The surface we are looking at belongs to a glutaredoxin domain-containing protein from Fungi incertae sedis. It is built from loops and stretches of helix, and it offers a binder two kinds of chemistry. Two tyrosines, a proline, a cysteine, a threonine and a valine provide places to pack against, while several lysines and arginines supply positive charge.

Here is the target sequence: MSRAALDKINQLIASNAVMVFSKSYCPYCRRAKGALDDLKVAYNALELDMTNDGSDLQAALKELTGQRTVPNIFIHQKHIGGCDDLLAGITNQSVQQLLTSKST

Our binder is a nanobody, and it starts out like this: EVQLLESGGGEVQPGGSLRLSCAASGFTVSSEHMSWYRQAPGKQREWVSVIFSDGDTDYAESVKGRFTISRDNAKNTLYLQMSSLRAEDTAVYYCAKYGQTEDDDRVYWGQGTLVTVKP

Folding the sequences together gives this model.
Amino acid sequence: MSRAALDKINQLIASNAVMVFSKSYCPYCRRAKGALDDLKVAYNALELDMTNDGSDLQAALKELTGQRTVPNIFIHQKHIGGCDDLLAGITNQSVQQLLTSKST
Amino acid sequence: EVQLLESGGGEVQPGGSLRLSCAASGFTVSSEHMSWYRQAPGKQREWVSVIFSDGDTDYAESVKGRFTISRDNAKNTLYLQMSSLRAEDTAVYYCAKYGQTEDDDRVYWGQGTLVTVKP
């Protein structure tokens, strides 16, 4: 795991209210993005398969969160998890509460 | 050991129909998220459709209402039923499986099958 990769991950998480670490061909990533679009939630996504350091970033995410898989989703710096975690959080309203609470 | 073998491509007139097949081995199709992609000459590969392991489906806007993704669990086979075909649908079509293990979360591709829509 690269220190530079960890720093980049933390900077992206800190800089974006909703941050999605993604792969452009991943069906889970498409489903998660669709759910955010349905909520009219703005998000930033980094496509790990399209960056030179993608594998280093993915390893850093595993070290930081315990999750290697994509999508890897953060809302107001809180690790939400993957697609299933996002959908569960939308269903039980915890995602909506997190978005509202941190924006104030 | 994951293998995907597409078939069913060919030449078809505009407005015509084709069904693509993807025979899978090394895994169970119904346990995975399965996708179709396509690539026209000189263009990037684009997503066409997905069927999730729970049976939910989704489609690219350009094919919605014309293409239907499905699977046959007994044959371990993924299908793409294409109808109302247009010249813009001409491409090599790829079946795809997304890996979802700690050590393997890349896309596995088949060899592709060519669909040509000719006037």

Residues are numbered sequentially along each chain, without an antibody numbering scheme. All the structures and binding effects here are model predictions, so experiments might tell a different story. Each variant is made from the current lead, the best design so far, and compared with it. We begin with a design that has no reliably predicted position on the target.

## Variant 1: Phe52Leu and Asp54Ser

We change two residues in the binder's CDR2 loop, Phe52Leu and Asp54Ser, and predicted affinity decreases. An aromatic ring and a negative charge disappear together, so we cannot blame either alone. Neither design is placed firmly enough for contacts to help us.

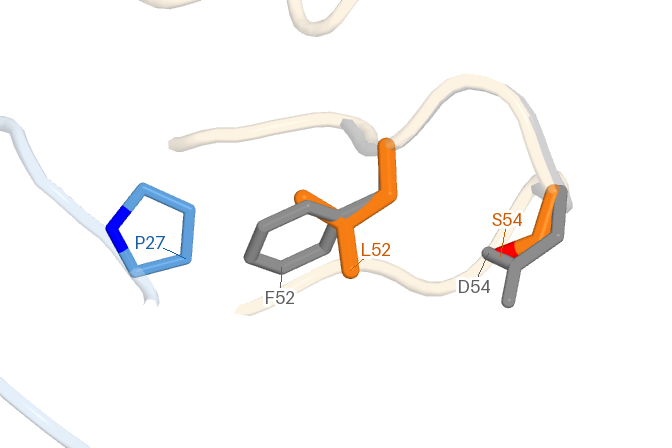
Phe52Leu and Asp54Ser near target Pro27, with the old binder laid onto the new pose, old side chains in gray, new ones in orange and target residues in blue. Here and below, any dashes link polar atoms that lie close in one sampled model; the discussion ignores those that don't recur across predictions.

## Variant 2: Val107His

Val107His, in CDR3, gives a poorer predicted binder. A small, branched hydrophobic side chain becomes a larger, polar ring. The binding geometry remains uncertain, so we cannot trace the loss to a contact.

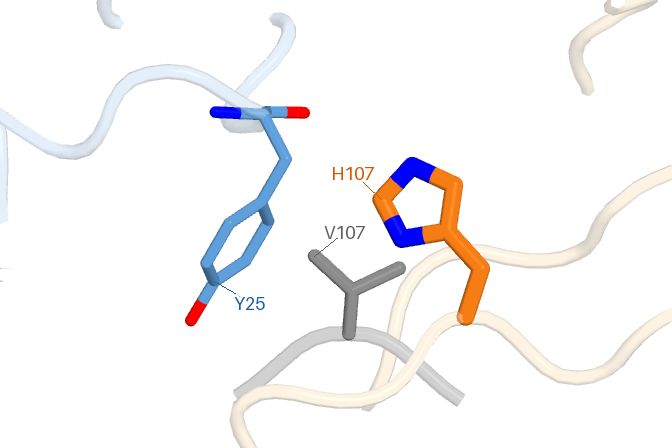
The binder's Val107His mutation beside target Tyr25.

## Variant 3: Val107Asp

At the same position, Val107Asp is expected to reduce affinity. Aspartate is close to valine in size but charged, and costly to take out of water. That could matter here, although we have no dependable structure to check it against.

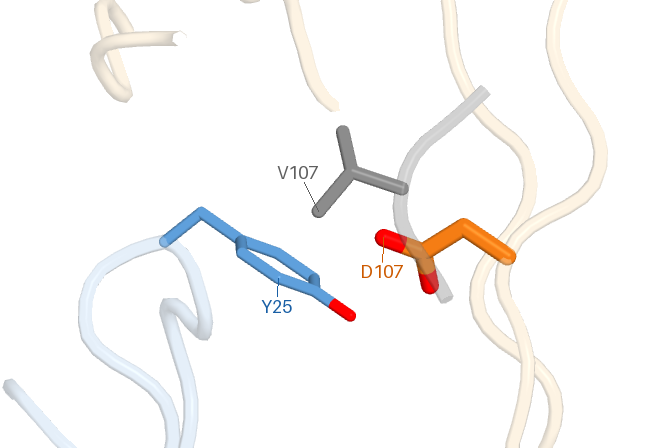
Val107Asp, shown with Tyr25 of the target.

## Variant 4: Phe52Gln and Glu102Gln

With Phe52Gln in CDR2 and Glu102Gln in CDR3, the modelled interaction gets weaker. Neutral amides replace a ring in one loop and an acid in the other. The nanobody still has no settled orientation, and the two effects cannot be separated.

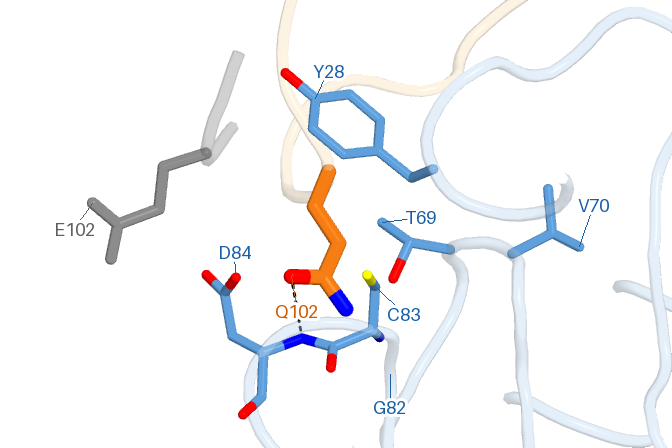
Glu102Gln with target residues including Tyr28, Thr69 and Val70, the old binder superimposed on the new pose.

## Variant 5: His33Tyr and Glu102Ser

Pairing His33Tyr in CDR1 with Glu102Ser in CDR3 leaves predicted affinity about the same. One side chain becomes a bigger ring, and the other shrinks and loses its charge. Both changes may be harmless, or they may cancel, and there are no trustworthy contacts to tell us. We keep the starting design.

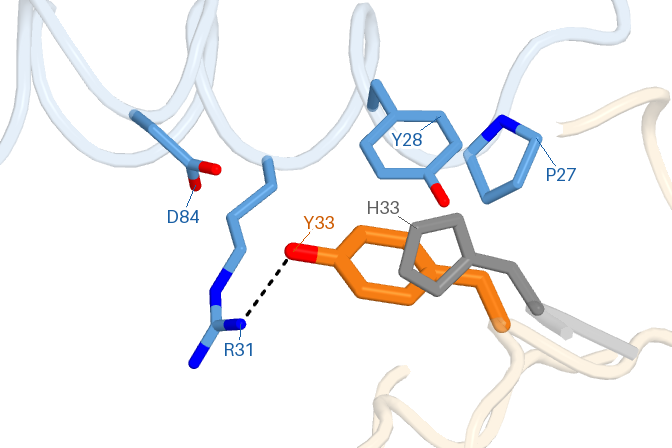
His33Tyr among target Pro27, Tyr28, Arg31 and Asp84.

## Variant 6: Asp105Tyr

Predicted affinity decreases with Asp105Tyr. This puts a bulky, neutral ring where CDR3 had a short acid. Giving up negative charge may be unhelpful against so many lysines and arginines, but with the complex unresolved, that is an inference from chemistry alone.

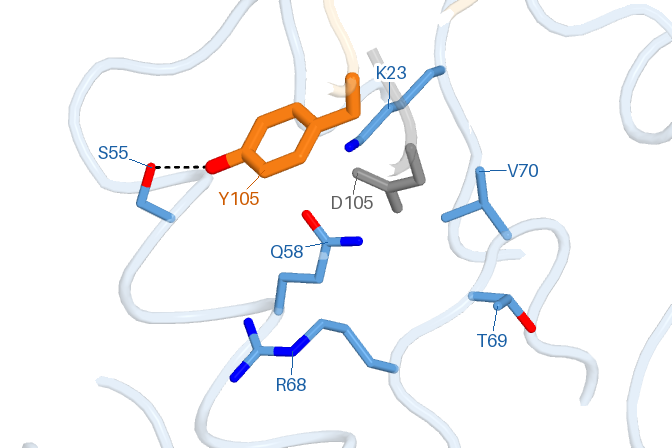
Asp105Tyr with target residues including Lys23, Gln58 and Arg68.

## Variant 7: Ser35His

Next comes Ser35His, at the end of CDR1, and this variant is a poorer predicted binder. Histidine needs considerably more room than serine. What it runs into, if anything, is unclear from such an uncertain placement.

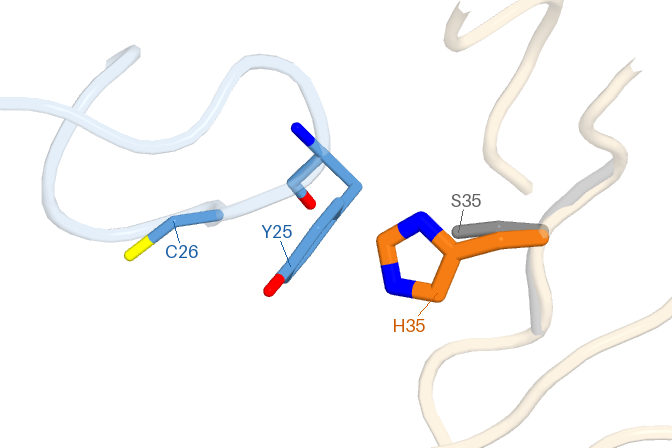
Ser35His near target Tyr25 and Cys26, with the old binder overlaid on the new pose.

## Variant 8: Ser35Trp

Ser35Trp makes the modelled interaction weaker. Two different rings have now done worse than serine, which suggests that this position prefers something small. We still lack a reliable complex that would show any crowding directly.

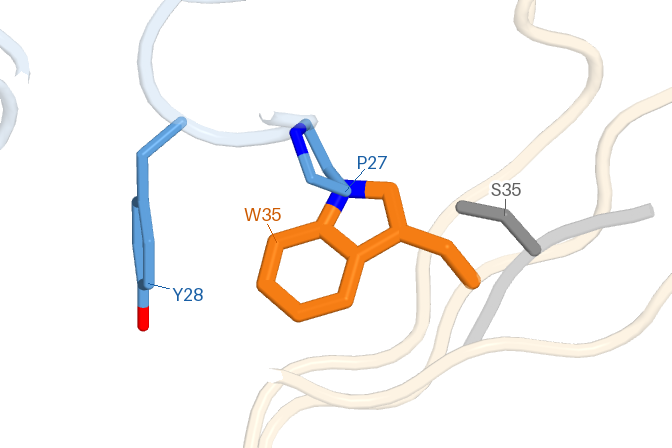
Ser35Trp alongside Pro27 and Tyr28 of the target.

## Variant 9: Tyr98Arg

Back in CDR3, Tyr98Arg is expected to reduce affinity. It removes an aromatic face and adds positive charge, which a basic surface could repel. The geometry is too doubtful to confirm either explanation, and the starting design remains the current lead.

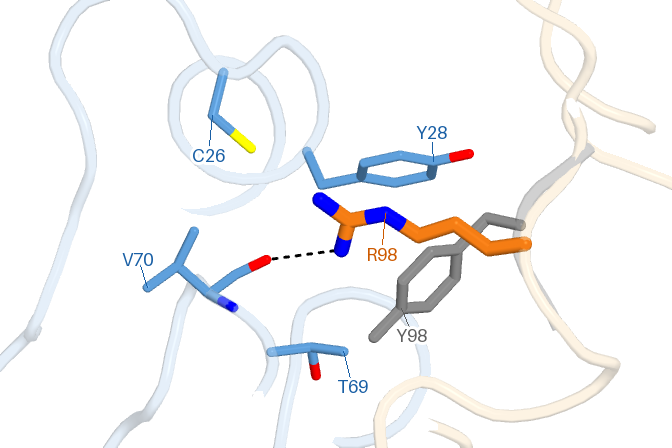
Tyr98Arg with target Cys26, Tyr28, Thr69 and Val70, the old binder laid onto the new pose.

## Variant 10: Ser53Pro

With Ser53Pro in CDR2, predicted affinity increases. The nanobody now takes up a position we can interpret, yet the new proline only grazes target Tyr28. So little contact hardly explains the gain. Proline restricts the backbone, and it may hold the loop in a shape that lets its neighbours engage. We carry Pro53 forward.

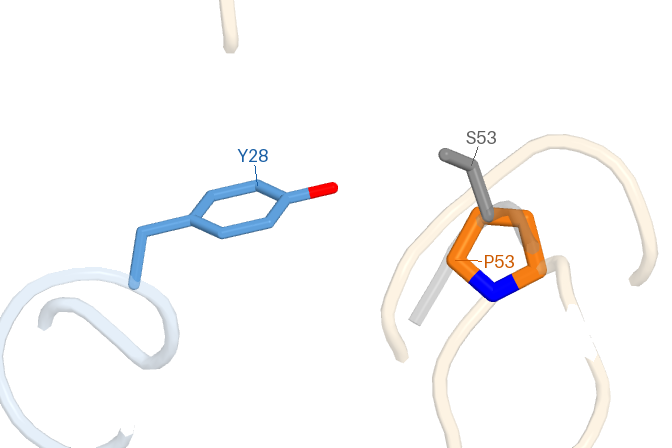
Ser53Pro next to target Tyr28.

## Variant 11: His33Pro

Adding His33Pro in CDR1 makes the modelled interaction far stronger. In the current lead, the histidine rests against target Pro27 and Tyr28, and the proline meets the same two residues. The partners alone therefore do not account for so large a change.

A plausible reading is that proline's compact, nonpolar ring fits those two target rings more snugly, while also stiffening CDR1. Prolines often stack well against aromatic side chains. The current lead now carries both Pro33 and Pro53.

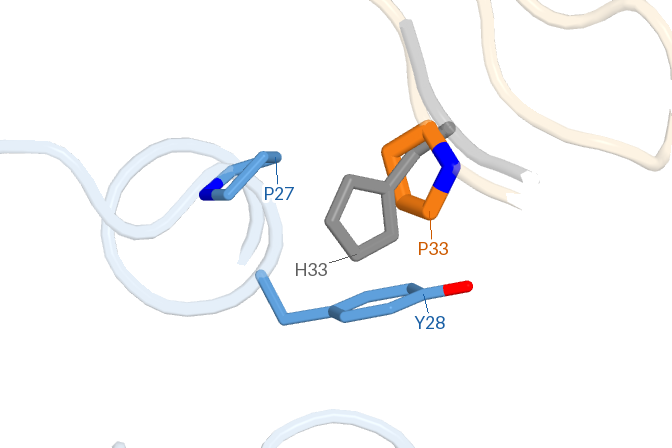
His33Pro with the target's Pro27 and Tyr28.

## Variant 12: Gln100Tyr

Gln100Tyr, in CDR3, leaves predicted affinity essentially unchanged. The glutamine lies against target Tyr28, and the tyrosine keeps that contact while also reaching target Pro27. Notice that touching more of the target does not automatically improve a prediction. We stay with Gln100.

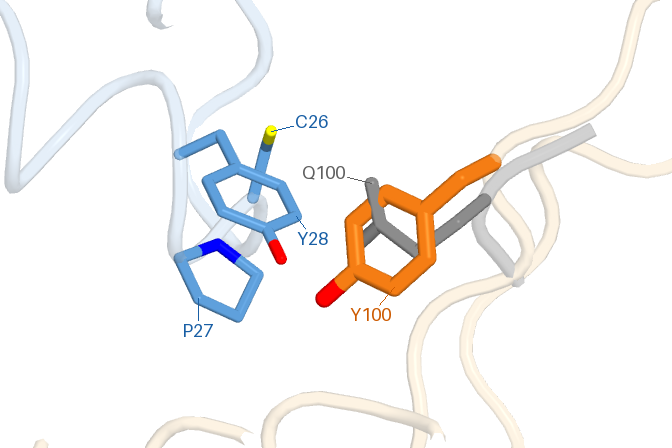
Gln100Tyr beside target Cys26, Pro27 and Tyr28.

## Variant 13: Val107Phe

The Val107Phe variant is a poorer predicted binder. Valine and phenylalanine both sit against target Tyr25, so no lost partner explains the result. We might expect two aromatic rings to suit each other, but that depends on their spacing and angle, and phenylalanine may fit awkwardly here. Valine stays in the current lead.

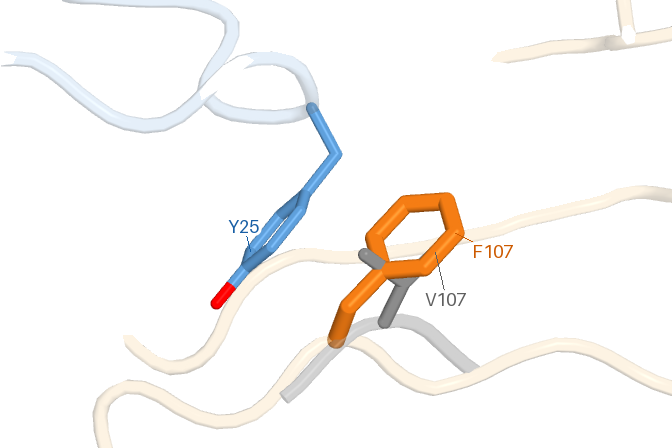
Val107Phe and the target's Tyr25.

## Variant 14: Gly99Ser and Glu102Arg

Two CDR3 mutations, Gly99Ser and Glu102Arg, together leave the modelled interaction about as strong as before. Binder position 99 has no consistent contact with the target as either residue. Binder Glu102 forms a salt bridge with target Lys62 and a backbone hydrogen bond to target Arg68, whereas arginine, which shares their positive charge, merely brushes them.

Elsewhere, binder Val50 gains contact with target Pro27, binder Gln100 moves from target Tyr28 to Thr69, and binder Asp105 loses its hydrogen bond to target Gln58. The gains may offset the losses, or the salt bridge may be worth little. Neither mutation is carried forward from this variant.

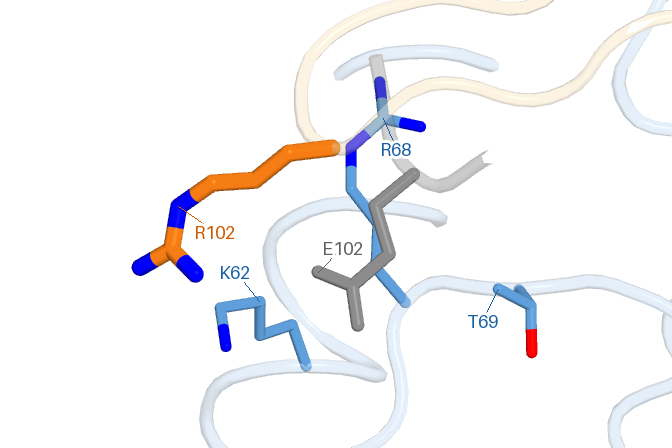
Glu102Arg with target Lys62, Arg68 and Thr69.

## Variant 15: Phe52Leu

When we make Phe52Leu on its own, predicted affinity decreases. The binder's phenylalanine spans target Pro27, Tyr28 and Arg31. Leucine keeps the last two but no longer reaches Pro27. Being hydrophobic is apparently not enough at this CDR2 position, where the broad, flat ring seems to matter. We keep Phe52.

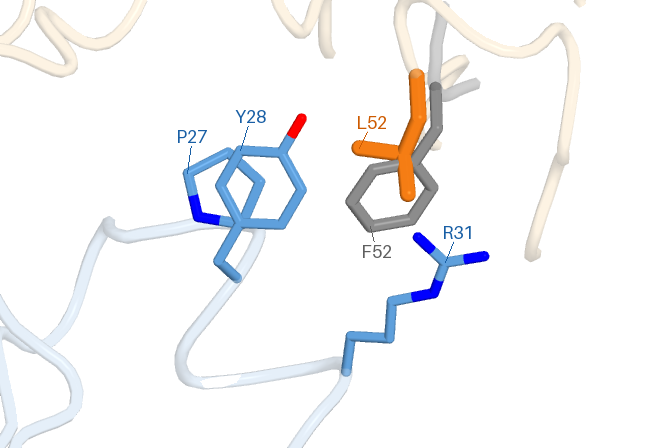
Phe52Leu against target Pro27, Tyr28 and Arg31.

## Variant 16: Pro33Leu and Asp105Glu

Combining Pro33Leu in CDR1 with Asp105Glu in CDR3 produces a far poorer predicted binder. Leucine still touches target Pro27 and Tyr28. Glutamate preserves the salt bridge to target Lys23 and the hydrogen bond to target Gln58, but loses aspartate's close packing against that lysine.

The surroundings shift as well. Binder Val50 and Tyr98 pick up contacts with target Pro27 and Tyr28, respectively, while binder Gln100 leaves target Tyr28 and binder Trp109 leaves target Tyr25. Given how much His33Pro helped, losing the proline is a reasonable suspect, but the longer acid could also contribute. The current lead stands.

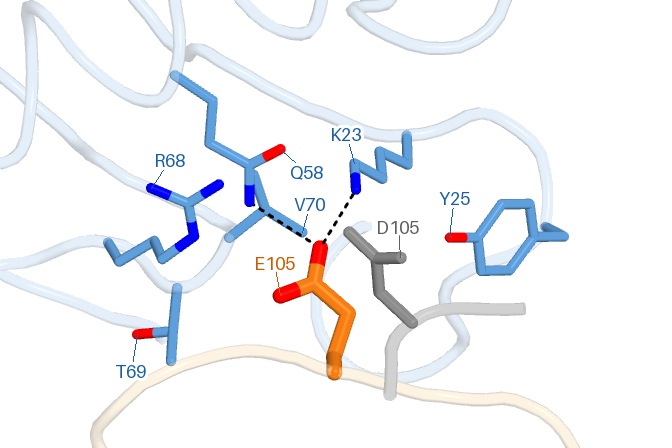
Asp105Glu with target residues including Lys23, Tyr25 and Gln58.

## Variant 17: Phe52Asp

Phe52Asp is expected to reduce affinity sharply. The aspartate makes a salt bridge with target Arg31, but the ring's packing against target Pro27, Tyr28 and Arg31 is gone. Meanwhile, binder Asp54 loses its own salt bridge to that same arginine.

In effect, we seem to have swapped one salt bridge for another and paid for it with the packing. Before adding an acid opposite an arginine, it is worth asking whether that arginine already has a partner. Phe52 stays.

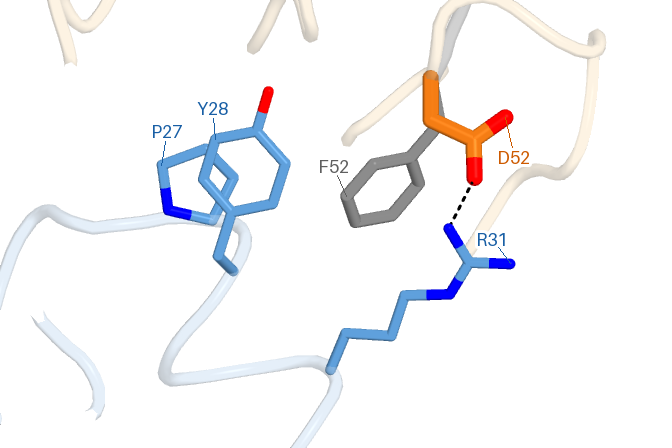
Phe52Asp, shown with Pro27, Tyr28 and Arg31 of the target.

## Variant 18: Gly99Ser and Val107His

With Gly99Ser and Val107His together in CDR3, predicted affinity increases, and both join the current lead. Serine, like the glycine before it, makes no lasting contact with the target, and histidine takes over valine's place against target Tyr25. Binder Tyr98 gains contact with target Tyr28, while binder Gln100 shifts from that tyrosine to target Thr69. Binder Tyr37 lets go of target Tyr25, and binder Asp105 loses its hydrogen bond to target Gln58.

This looks like a resettling of CDR3, though we cannot credit either mutation alone. Remember that Val107His by itself lowered predicted affinity in the starting design. Its effect may depend on Ser99 or on the two prolines, or the serine may supply the benefit.

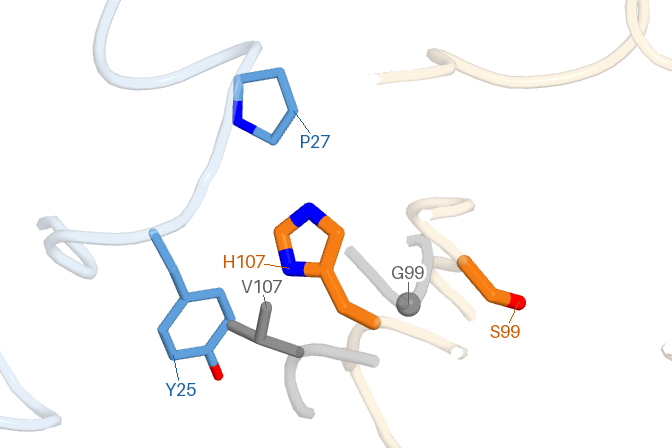
Val107His and Gly99Ser with target Tyr25 and Pro27.

## What this target wants from a binder

The best design overall is variant 18, which carries His33Pro, Ser53Pro, Gly99Ser and Val107His. It is a far better predicted binder than the starting design, and its interface is modelled with confidence.

Here is its sequence: EVQLLESGGGEVQPGGSLRLSCAASGFTVSSEPMSWYRQAPGKQREWVSVIFPDGDTDYAESVKGRFTISRDNAKNTLYLQMSSLRAEDTAVYYCAKYSQTEDDDRHYWGQGTLVTVKP

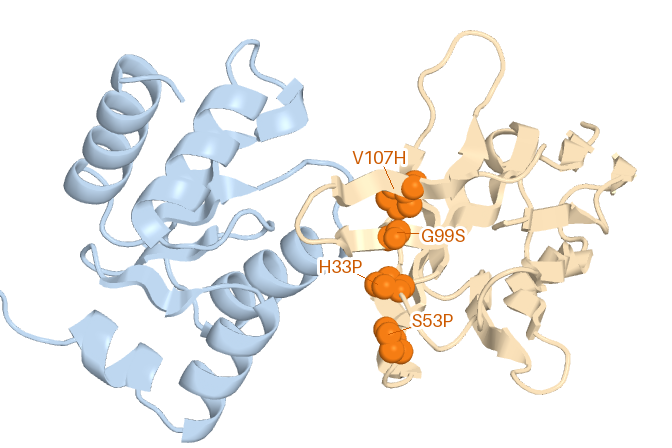
The whole final complex, with the target in pale blue, the binder in pale orange and the side chains that differ from the start as orange spheres.

The predictions favor close packing of rings over the target's stretch from Tyr25 to Tyr28. On the binder, that means a compact proline at 33 and a broad phenylalanine at 52, both against target Pro27 and Tyr28, with binder Tyr98 lying along the whole stretch. Binder His107 covers target Tyr25, and the framework residue Trp47 rests on target Arg30. Proline is also favored at binder position 53, probably for loop shape, while Ser99 and His107 are supported only as a pair.

Around that core, the favored design meets positive charge with acids. Binder Asp54 and Asp56 pair with target Arg31, and binder Asp105 pairs with target Lys23 while making a backbone hydrogen bond to target Tyr25. Binder Glu102 reaches target Lys62, and binder Gln100 hydrogen bonds to the backbone of target Val70, although these two binder positions appear more tolerant of change.

As for what to avoid, the predictions argue against leucine or aspartate at binder position 52, phenylalanine at 107, and giving up the proline at 33. With less structural support, they also discourage large rings at 35, arginine at 98, tyrosine at 105 and aspartate at 107. Above all, they favor keeping the fit over target Pro27 and Tyr28, even when a new salt bridge is on offer.